Minibinder variants against a chalcone isomerase domain-containing protein from unclassified Asticcacaulis

Target sequence: MLRRHILLSSLAITLIPRLAKAEPQDLPRLVPNIGKVGAGRLSVLMVPVLDLTLYGPGGTWSDERPFALHVEHLRHLDSQGTSRRIISEIRALGVHDKARLAAWQHQLMAILPDIKTGDTSTLVRTASGATAFYHRNRFIGQIAEPAFSASFFAICLSPKTTQPALRRSLLGEV

Starting binder, the first template: QKQQQKQQLIEEMIQYLIKKARYYFQAKKDNGDDDDDDDEDIIEDLKIPFEDALELAEVRLKEL

Predicted complex (target, then binder):
């Protein structure tokens, strides 16, 4: 009896790491025909910060279709620090509407948790153009405004990104 | 050997910070120079890469 419970637990443990690493349960519904586009690592001063994997329909990416960015966090960062960095990167890509940026920062601080090393997040551009946020495979909120989604994913996927090697890796071009 | 690695780290920090500063000033130049509020935002934004560089350099130094 006790050994049968252990076997069931072992099977659940095997499934949990796979789901936590690559795909929340909702992901196939949000990104139909989901497939891996590419993966890369963000490092700052040679210190790994994030491991990223991009998913899209048929393993392709287009800013006119749904897609998902899976993040393995390699360092901790609180909600305020994460939100502050996202808004700073969006501003650096050329968004200067102060009221819009302030509203987005407030929404991000309300949605984003304090992040611990080893946590996973999945960020989904939905069919409606919203940004759906998942943390540890749980839905934690969304920002419906399509302009936010365009600006947010541009951080890694715009030709103007400060991380062109990461962009190439995410797009499967290496 | 440690001195060479430390000097390389300092150079990497300098290049990282220069790259970030150029990126932020490029965005300001594209938006025009008329708004003093943009200068305050850029200065505040530049604190982020400086803070990150110091924290992550300390991580690198512990690995030496």
């Amino acid at each position: 009896m006790l050994r049968r419970h252990i076997l069931l637990s072992s099977l659940a443990i095997t499934l949990i790491p796979r789901l936590a690493k690559a795909e929340p349960q909702d992901l196939p519904r949000l990104v139909p025909n989901i497939g891996k586009v590419g993966a890369g690592r963000l490092s700052v001063l040679m210190v790994p910060v994030l491991d990223l994997t991009l998913y899209g329909p048929g393993g392709t990416w287009s800013d006119e279709r749904p897609f998902a960015l899976h993040v393995e966090h390699l360092r901790h960062l609180d909600s305020q620090g994460t939100s502050r960095r996202i808004i700073s990167e969006i501003r650096a890509l050329g968004v200067h509407d102060k009221a819009r940026l302030a509203a987005w920062q407030h929404q991000l601080m309300a949605i984003l948790p304090d992040i611990k090393t080893g946590d996973t997040s999945t960020l989904v551009r939905t069919a409606s153009g919203a940004t759906a946020f998942y943390h540890r495979n749980r839905f934690i909120g969304q920002i419906a405004e399509p302009a936010f989604s365009a600006s947010f994913f541009a951080i890694c996927l715009s030709p103007k990104t400060t991380q062109p090697a990461l962009r190439r890796s995410l797009l499967g071009e290496v | 050997q440690k001195q060479q690695q430390k000097q390389q780290l300092i150079e990497e920090m300098i290049q990282y910070l220069i790259k970030k500063a150029r990126y932020y000033f490029q965005a300001k130049k594209d938006n025009g120079d008329d708004d003093d509020d943009d200068d305050e935002d850029i200065i505040e934004d530049l604190k982020i890469p400086f803070e990150d560089a110091l924290e992550l350099a300390e991580v690198r130094l512990k690995e030496l």

All structures here are computed models, so every effect on binding is a prediction, not a measurement.

Variant 1. Here D35->E, E44->P and D52->E are examined. Predicted binding is greatly diminished by them. In the template, binder D52 forms a salt bridge with target R85, while D35 and E44 only graze target K98 and R84. The variant cannot be placed reliably on the target. Proline lacks a backbone NH and may disrupt the binder's second helix, though the other changes could contribute. The template stays.

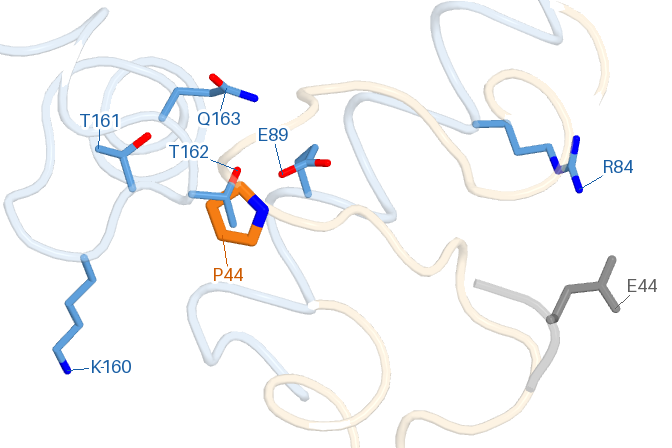
E44->P overlaid on the template's pose near target R84 and E89, with the old side chain gray, the new one orange and target residues blue. These views use one predicted model apiece and draw its polar contacts as dashes; the text counts only contacts that most of the models share.

Variant 2. Modeled binding after E12->A, M13->I and L56->P is far worse than that of the template. In the first helix, binder E12 brushes target L45 and M46, and M13 rests on L45. In the second, L56 lies against target V44, V47 and R75. No dependable complex emerges. A helix-breaking proline at this largely hydrophobic patch is the likeliest cause, but it is not tested alone. None of the changes is kept.

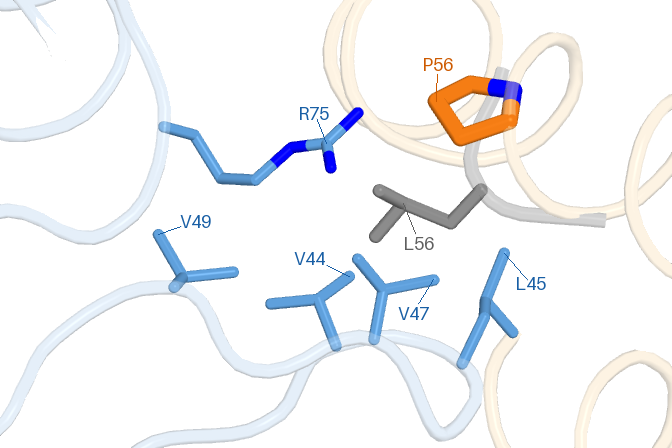
L56->P with target V44, L45, V47 and R75.

Variant 3. Looking at Y24->L, E44->D and E51->D. Predicted call: reduces binding. Binder L24 keeps the tyrosine's contact with target A92 but cannot hydrogen-bond to S88. Binder position 44 still only skims target R84, and D51 loses the salt bridge to it, probably because aspartate is a carbon shorter. A new backbone hydrogen bond from binder A27 to target H96 does not appear to compensate. The template stays.

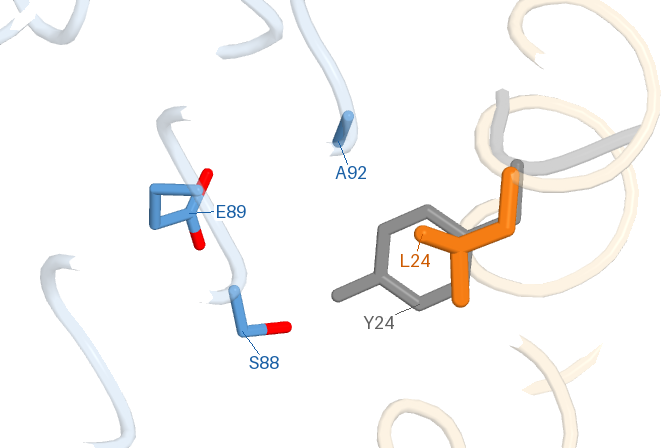
Y24->L with target S88, E89 and A92.

Variant 4. Here K19->Q, I48->Y and E55->Q are examined. Predicted binding is essentially unaffected. Binder Y48 lies along target R84 and R85, as isoleucine does. Q19 loses a faint contact with target T162, and uncharged Q55 gives up the salt bridge to R75. Elsewhere, binder E51 loses its bridge to R84, and Y24 shifts its hydrogen bond from target S88 to E89. Either these losses are cheap or the larger ring at 48 offsets them. The changes are not adopted.

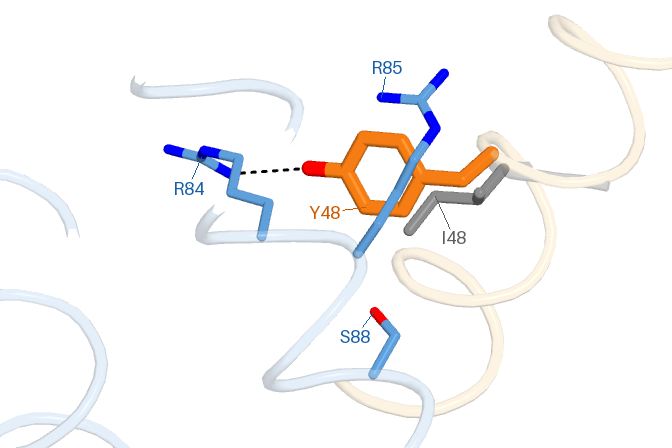
I48->Y with target R84, R85 and S88.

Variant 5. Modeled binding after Y24->F is better than that of the template. Removing the hydroxyl from this first-helix binder residue ends its hydrogen bond to target S88, while the ring stays against A92. That bond is evidently dispensable. A plain aromatic ring may suit the small, nonpolar alanine better, since no polar group has to shed water. This variant becomes the template.

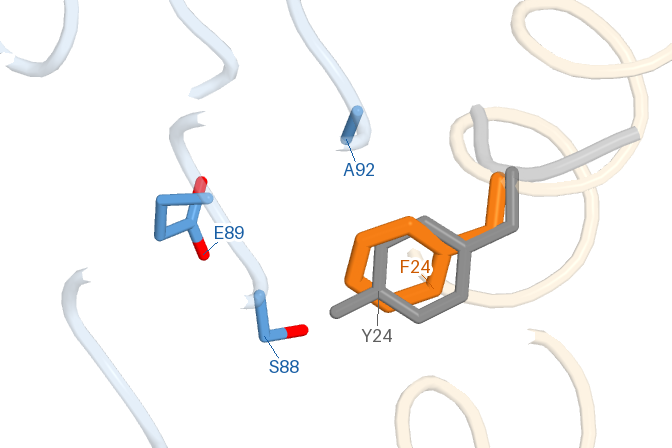
Y24->F with target S88, E89 and A92.

Variant 6. Looking at Y23->E. Predicted call: makes no real difference to binding. Binder Y23 touches target A92 and T162, and the glutamate retains only T162. The tyrosine ring therefore seems unnecessary, and the new charge finds no steady partner. The template keeps Y23.

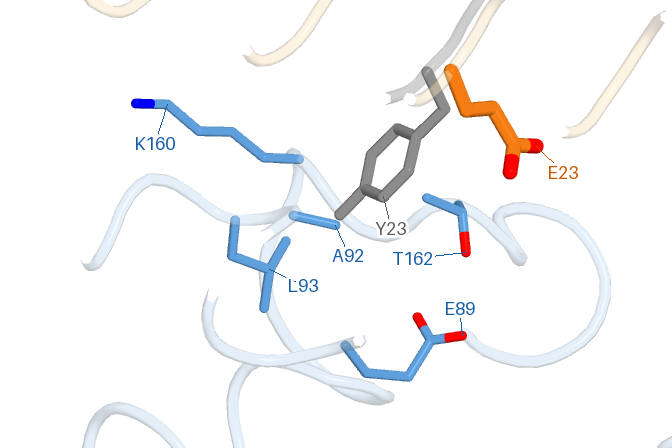
Y23->E with target A92, K160 and T162.

Variant 7. Here D38->V, D52->R and E55->N are examined. Predicted binding is sharply diminished. In the template, these second-helix binder acids pair with target K98, R85 and R75, respectively. The variant has no trustworthy bound arrangement. It removes negative charge facing a basic surface, and R52 would put a positive charge opposite R85. That mismatch plausibly explains the result, although the changes cannot be separated. All are dropped.

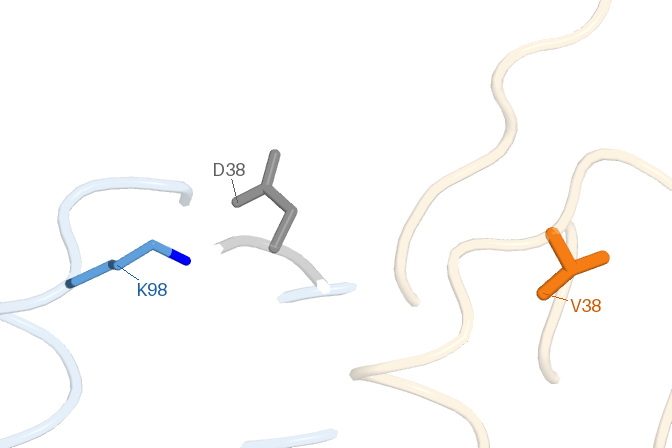
D38->V overlaid on the template's pose beside target K98.

Variant 8. Modeled binding after E51->S is far worse than that of the template. Binder E51 forms salt bridges with target R84 and R85, and with serine the model no longer settles on a complex. This single change suggests that the arginine pair needs a long, acidic partner here, which also fits the lost bridge with aspartate in variant 3. E51 stays.

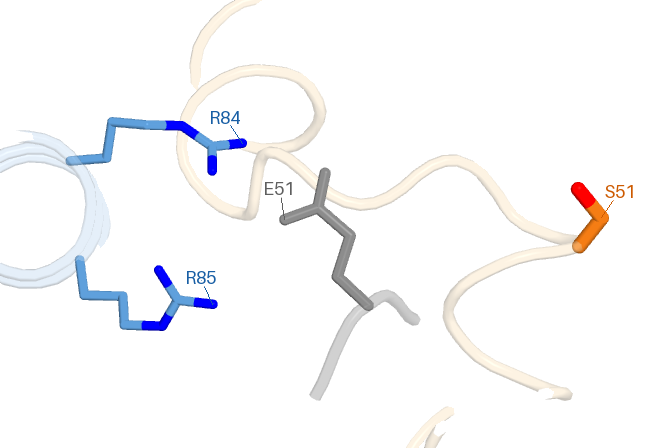
E51->S overlaid on the template's pose beside target R84 and R85.

Variant 9. Looking at F24->D, N31->T and E44->W. Predicted call: greatly reduces binding. In the template, binder F24 covers target A92, N31 leans on H96, and E44 forms a salt bridge with R84. The variant's placement is too uncertain to read new contacts. Putting a charge against A92 and trading an acid for a bulky ring beside R84 could each be costly. The template stays.

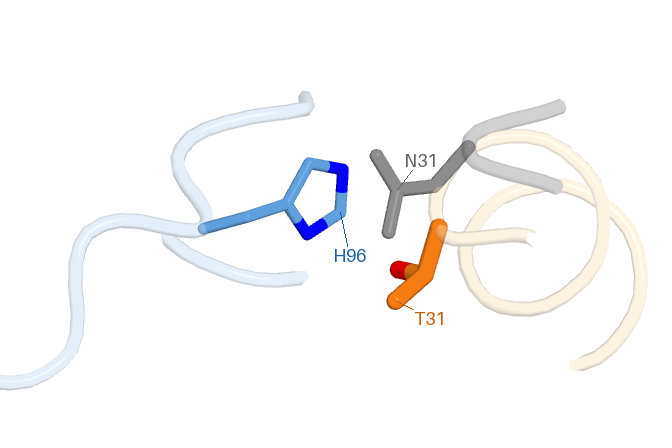
N31->T overlaid on the template's pose beside target H96.

Variant 10. Here M13->V, Y23->E and D52->L are examined. Predicted binding is greatly diminished. Binder V13 still meets target L45, and E23 still meets T162. L52 exchanges the salt bridge with target R85 for a hydrophobic contact with V44. Since Y23->E alone is neutral, suspicion falls on the lost charge at 52, perhaps along with valine's poorer fit in a helix. Nothing is carried forward.

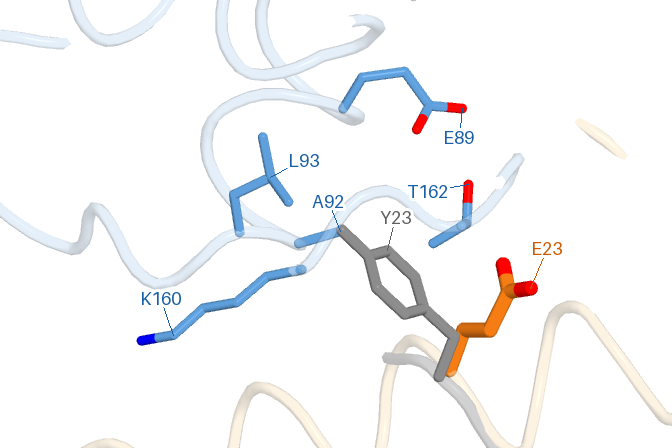
Y23->E with target A92, K160 and T162.

Variant 11. Modeled binding after A27->S and L56->A is better than that of the template. Binder S27 keeps the contact with target A92 and adds a hydrogen bond to its backbone. A56 gives up target R75 but touches L45 as well as V44 and V47, so the smaller side chain may let this patch sit closer. Either change could supply the gain, which comes even though binder K47 now approaches the like charge of target R84 and binder D37 stops resting on K98. Both enter the template.

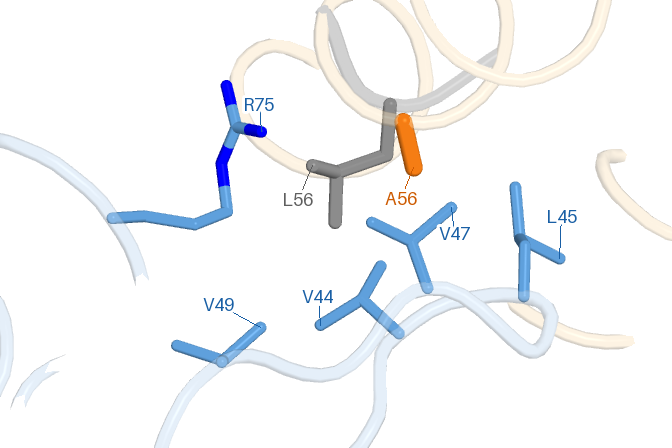
L56->A with target V44, L45, V47 and R75.

Variant 12. Looking at K20->R, R22->S and Y23->I. Predicted call: enhances binding. Binder R20 preserves the salt bridge with target E89 and adds a hydrogen bond to T162, as arginine's broad guanidinium group allows. I23 takes over the contact with T162, and position 22 stays clear of the target. Binder D37 returns to target K98, while S27 loses its bond to the A92 backbone. The arginine is a plausible but unisolated source of the gain. All three are carried forward.

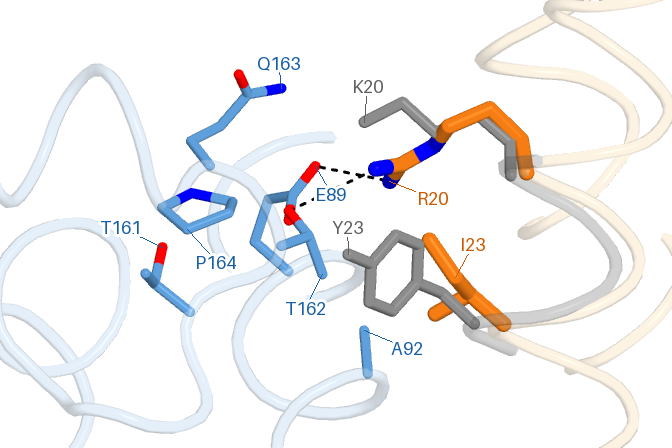
Y23->I and K20->R with target E89, A92 and T162.

Variant 13. Here N31->G and K47->A are examined. Predicted binding is about unchanged. Without a side chain, binder G31 scarcely reaches target H96. A47 removes the positive charge near target R84, and binder F24 gains contact with S88. Relief of repulsion may balance the lost packing, or both may matter little. The template stays.

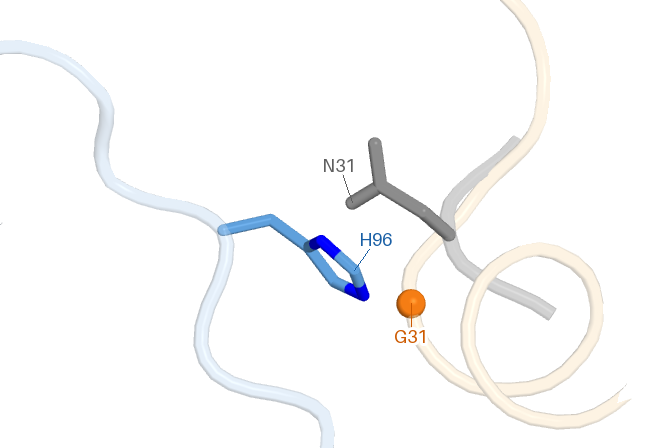
N31->G with target H96.

Variant 14. Modeled binding after F24->L, D35->A and I48->V is far worse than that of the template. Binder L24 still contacts target A92, and loop position 35 stays off the interface. The shorter V48 only grazes target R84, R85 and S88, where isoleucine lies firmly along both arginines. Nearby contacts shuffle, with binder S27 trading a hydrogen bond to target H96 for one to A92. Reduced bulk at 48, at 24 or at both may be responsible. The changes are discarded.

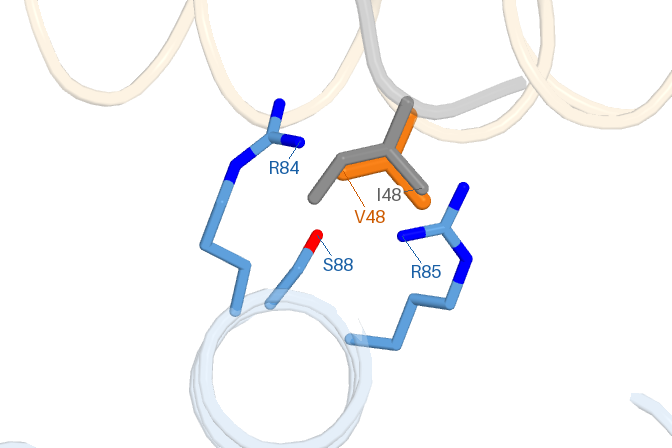
I48->V with target R84, R85 and S88.

Variant 15. Looking at D33->L, L46->M and P49->S. Predicted call: enhances binding. In the binder's loop, L33 reaches the ring of target H96, which the aspartate does not. Positions 46 and 49 make no lasting target contact, but removing proline may steady the second helix. Binder S27 regains its bond to the target A92 backbone, N31 meets G94, and D45 settles against S88. The R20 hydrogen bond to target T162 and the S27 backbone bond to H96 are lost. Credit cannot be divided, and all three changes join the template.

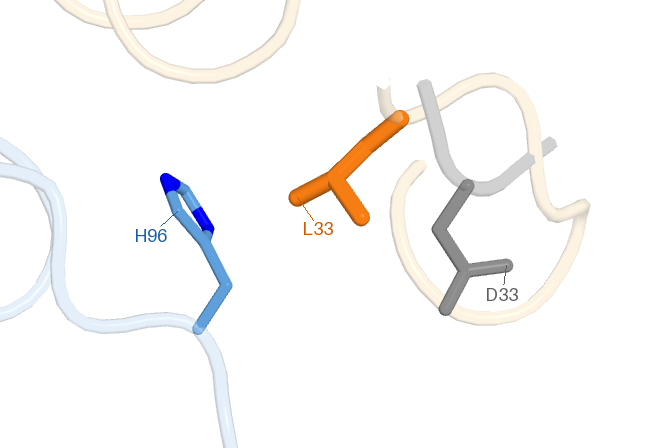
D33->L with target H96.

Variant 16. Here N31->A and F50->E are examined. Predicted binding is severely diminished. Binder N31 rests on target G94 and H96, whereas F50 has no regular target contact. The variant finds no convincing position on the target. Glycine at 31 is tolerated in variant 13, on an earlier template, so F50->E is suspect: the phenylalanine may support the binder's own fold. Interface contacts do not settle this. The template stays.

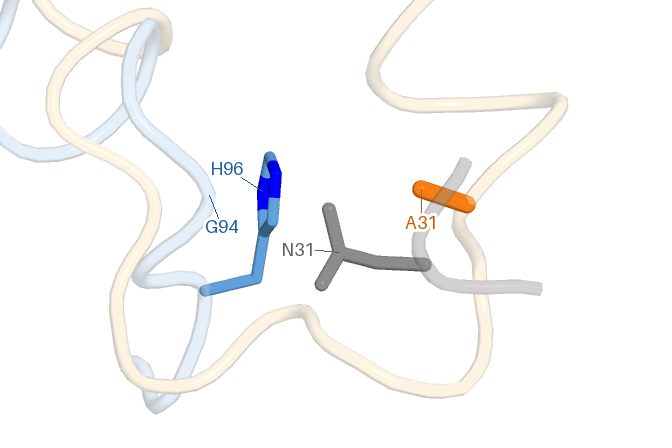
N31->A overlaid on the template's pose beside target G94 and H96.

Variant 17. Modeled binding after I23->V, F24->W and I48->G is worse than that of the template. Binder V23 keeps target T162, and W24 touches S88 and A92 while hydrogen-bonding to the S88 backbone. G48 makes a backbone hydrogen bond to target R85 but has no side chain to lay along R84 and R85. Binder D52 gains packing with R85, and D45 loses packing with R91. As with valine, too little bulk at 48 is a likely cost, and glycine may also loosen the helix. None is kept.

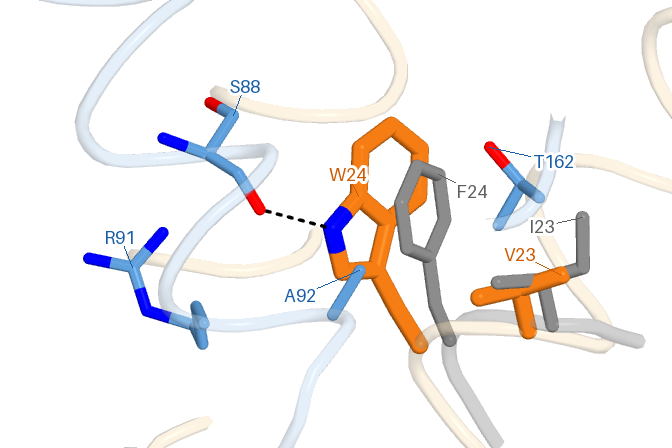
F24->W and I23->V with target S88, A92 and T162.

Variant 18. Looking at S27->N, D45->A and A53->I. Predicted call: greatly reduces binding. Binder S27 hydrogen-bonds to target H96 and to the backbone of R91, A92 and G94, but the larger N27 holds only the A92 bond. A45 loses both the salt bridge with target R91 and the hydrogen bond to S88. Binder D41 also loses its bridge to K98. New contacts, including binder I53 against target L45 and hydrogen bonds from R20 to T162 and N31 to K160, seem unable to replace this polar network. The template stays.

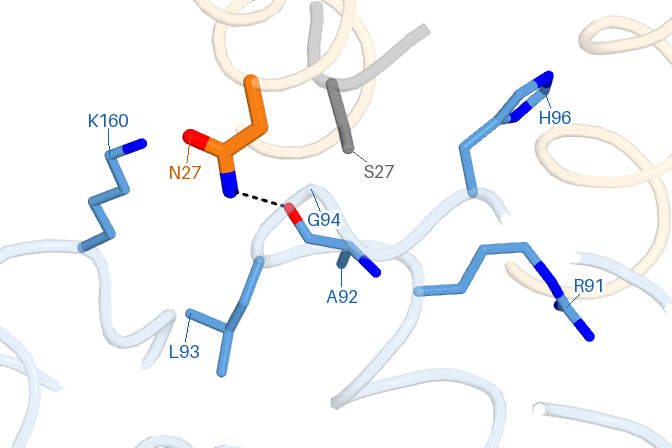
S27->N with target R91, A92, G94 and H96.

The best design is variant 15, which is predicted to bind far better than the start, with a confidently modeled interface. It carries K20->R, R22->S, Y23->I, Y24->F, A27->S, D33->L, L46->M, P49->S and L56->A.

Final sequence: QKQQQKQQLIEEMIQYLIKRASIFFQSKKDNGLDDDDDDEDIIEDMKISFEDALEAAEVRLKEL

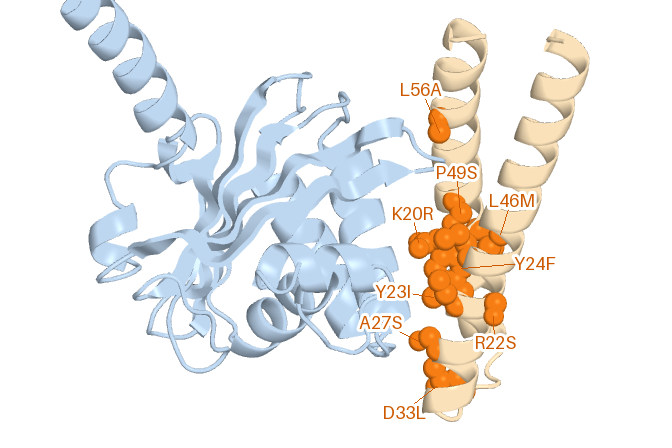
The final complex, with the target pale blue, the binder pale orange and the side chains that differ from the start as orange spheres.

For this target, the predictions favor an acidic second helix facing the basic residues. Binder E51 has the clearest support, pairing with target R84 and R85. Binder D52 adds to R85, E44 to R84, D45 to R91 and S88, and D41 to R91 and K98. The bridge from binder E55 to target R75 looks more dispensable. Among these acids, position 48 seems to need a sizable side chain, isoleucine or tyrosine, along the arginines.

On the first helix, the predictions favor phenylalanine at 24 against target A92. With less certainty, because they arrive alongside other changes, they favor a small hydrogen-bonding serine at 27, arginine at 20 opposite target E89, and leucine at loop position 33 against H96. Position 23 is tolerant. The target's hydrophobic V44, L45 and V47 are covered by binder M13, Y16, A56, V59 and R60, with alanine sufficient at 56.

The predictions argue against shortening or neutralizing binder E51. From combined changes, they also suggest avoiding loss of the acid at 45 or 52, small residues at 48, charge at 24 or 50, and proline within the second helix.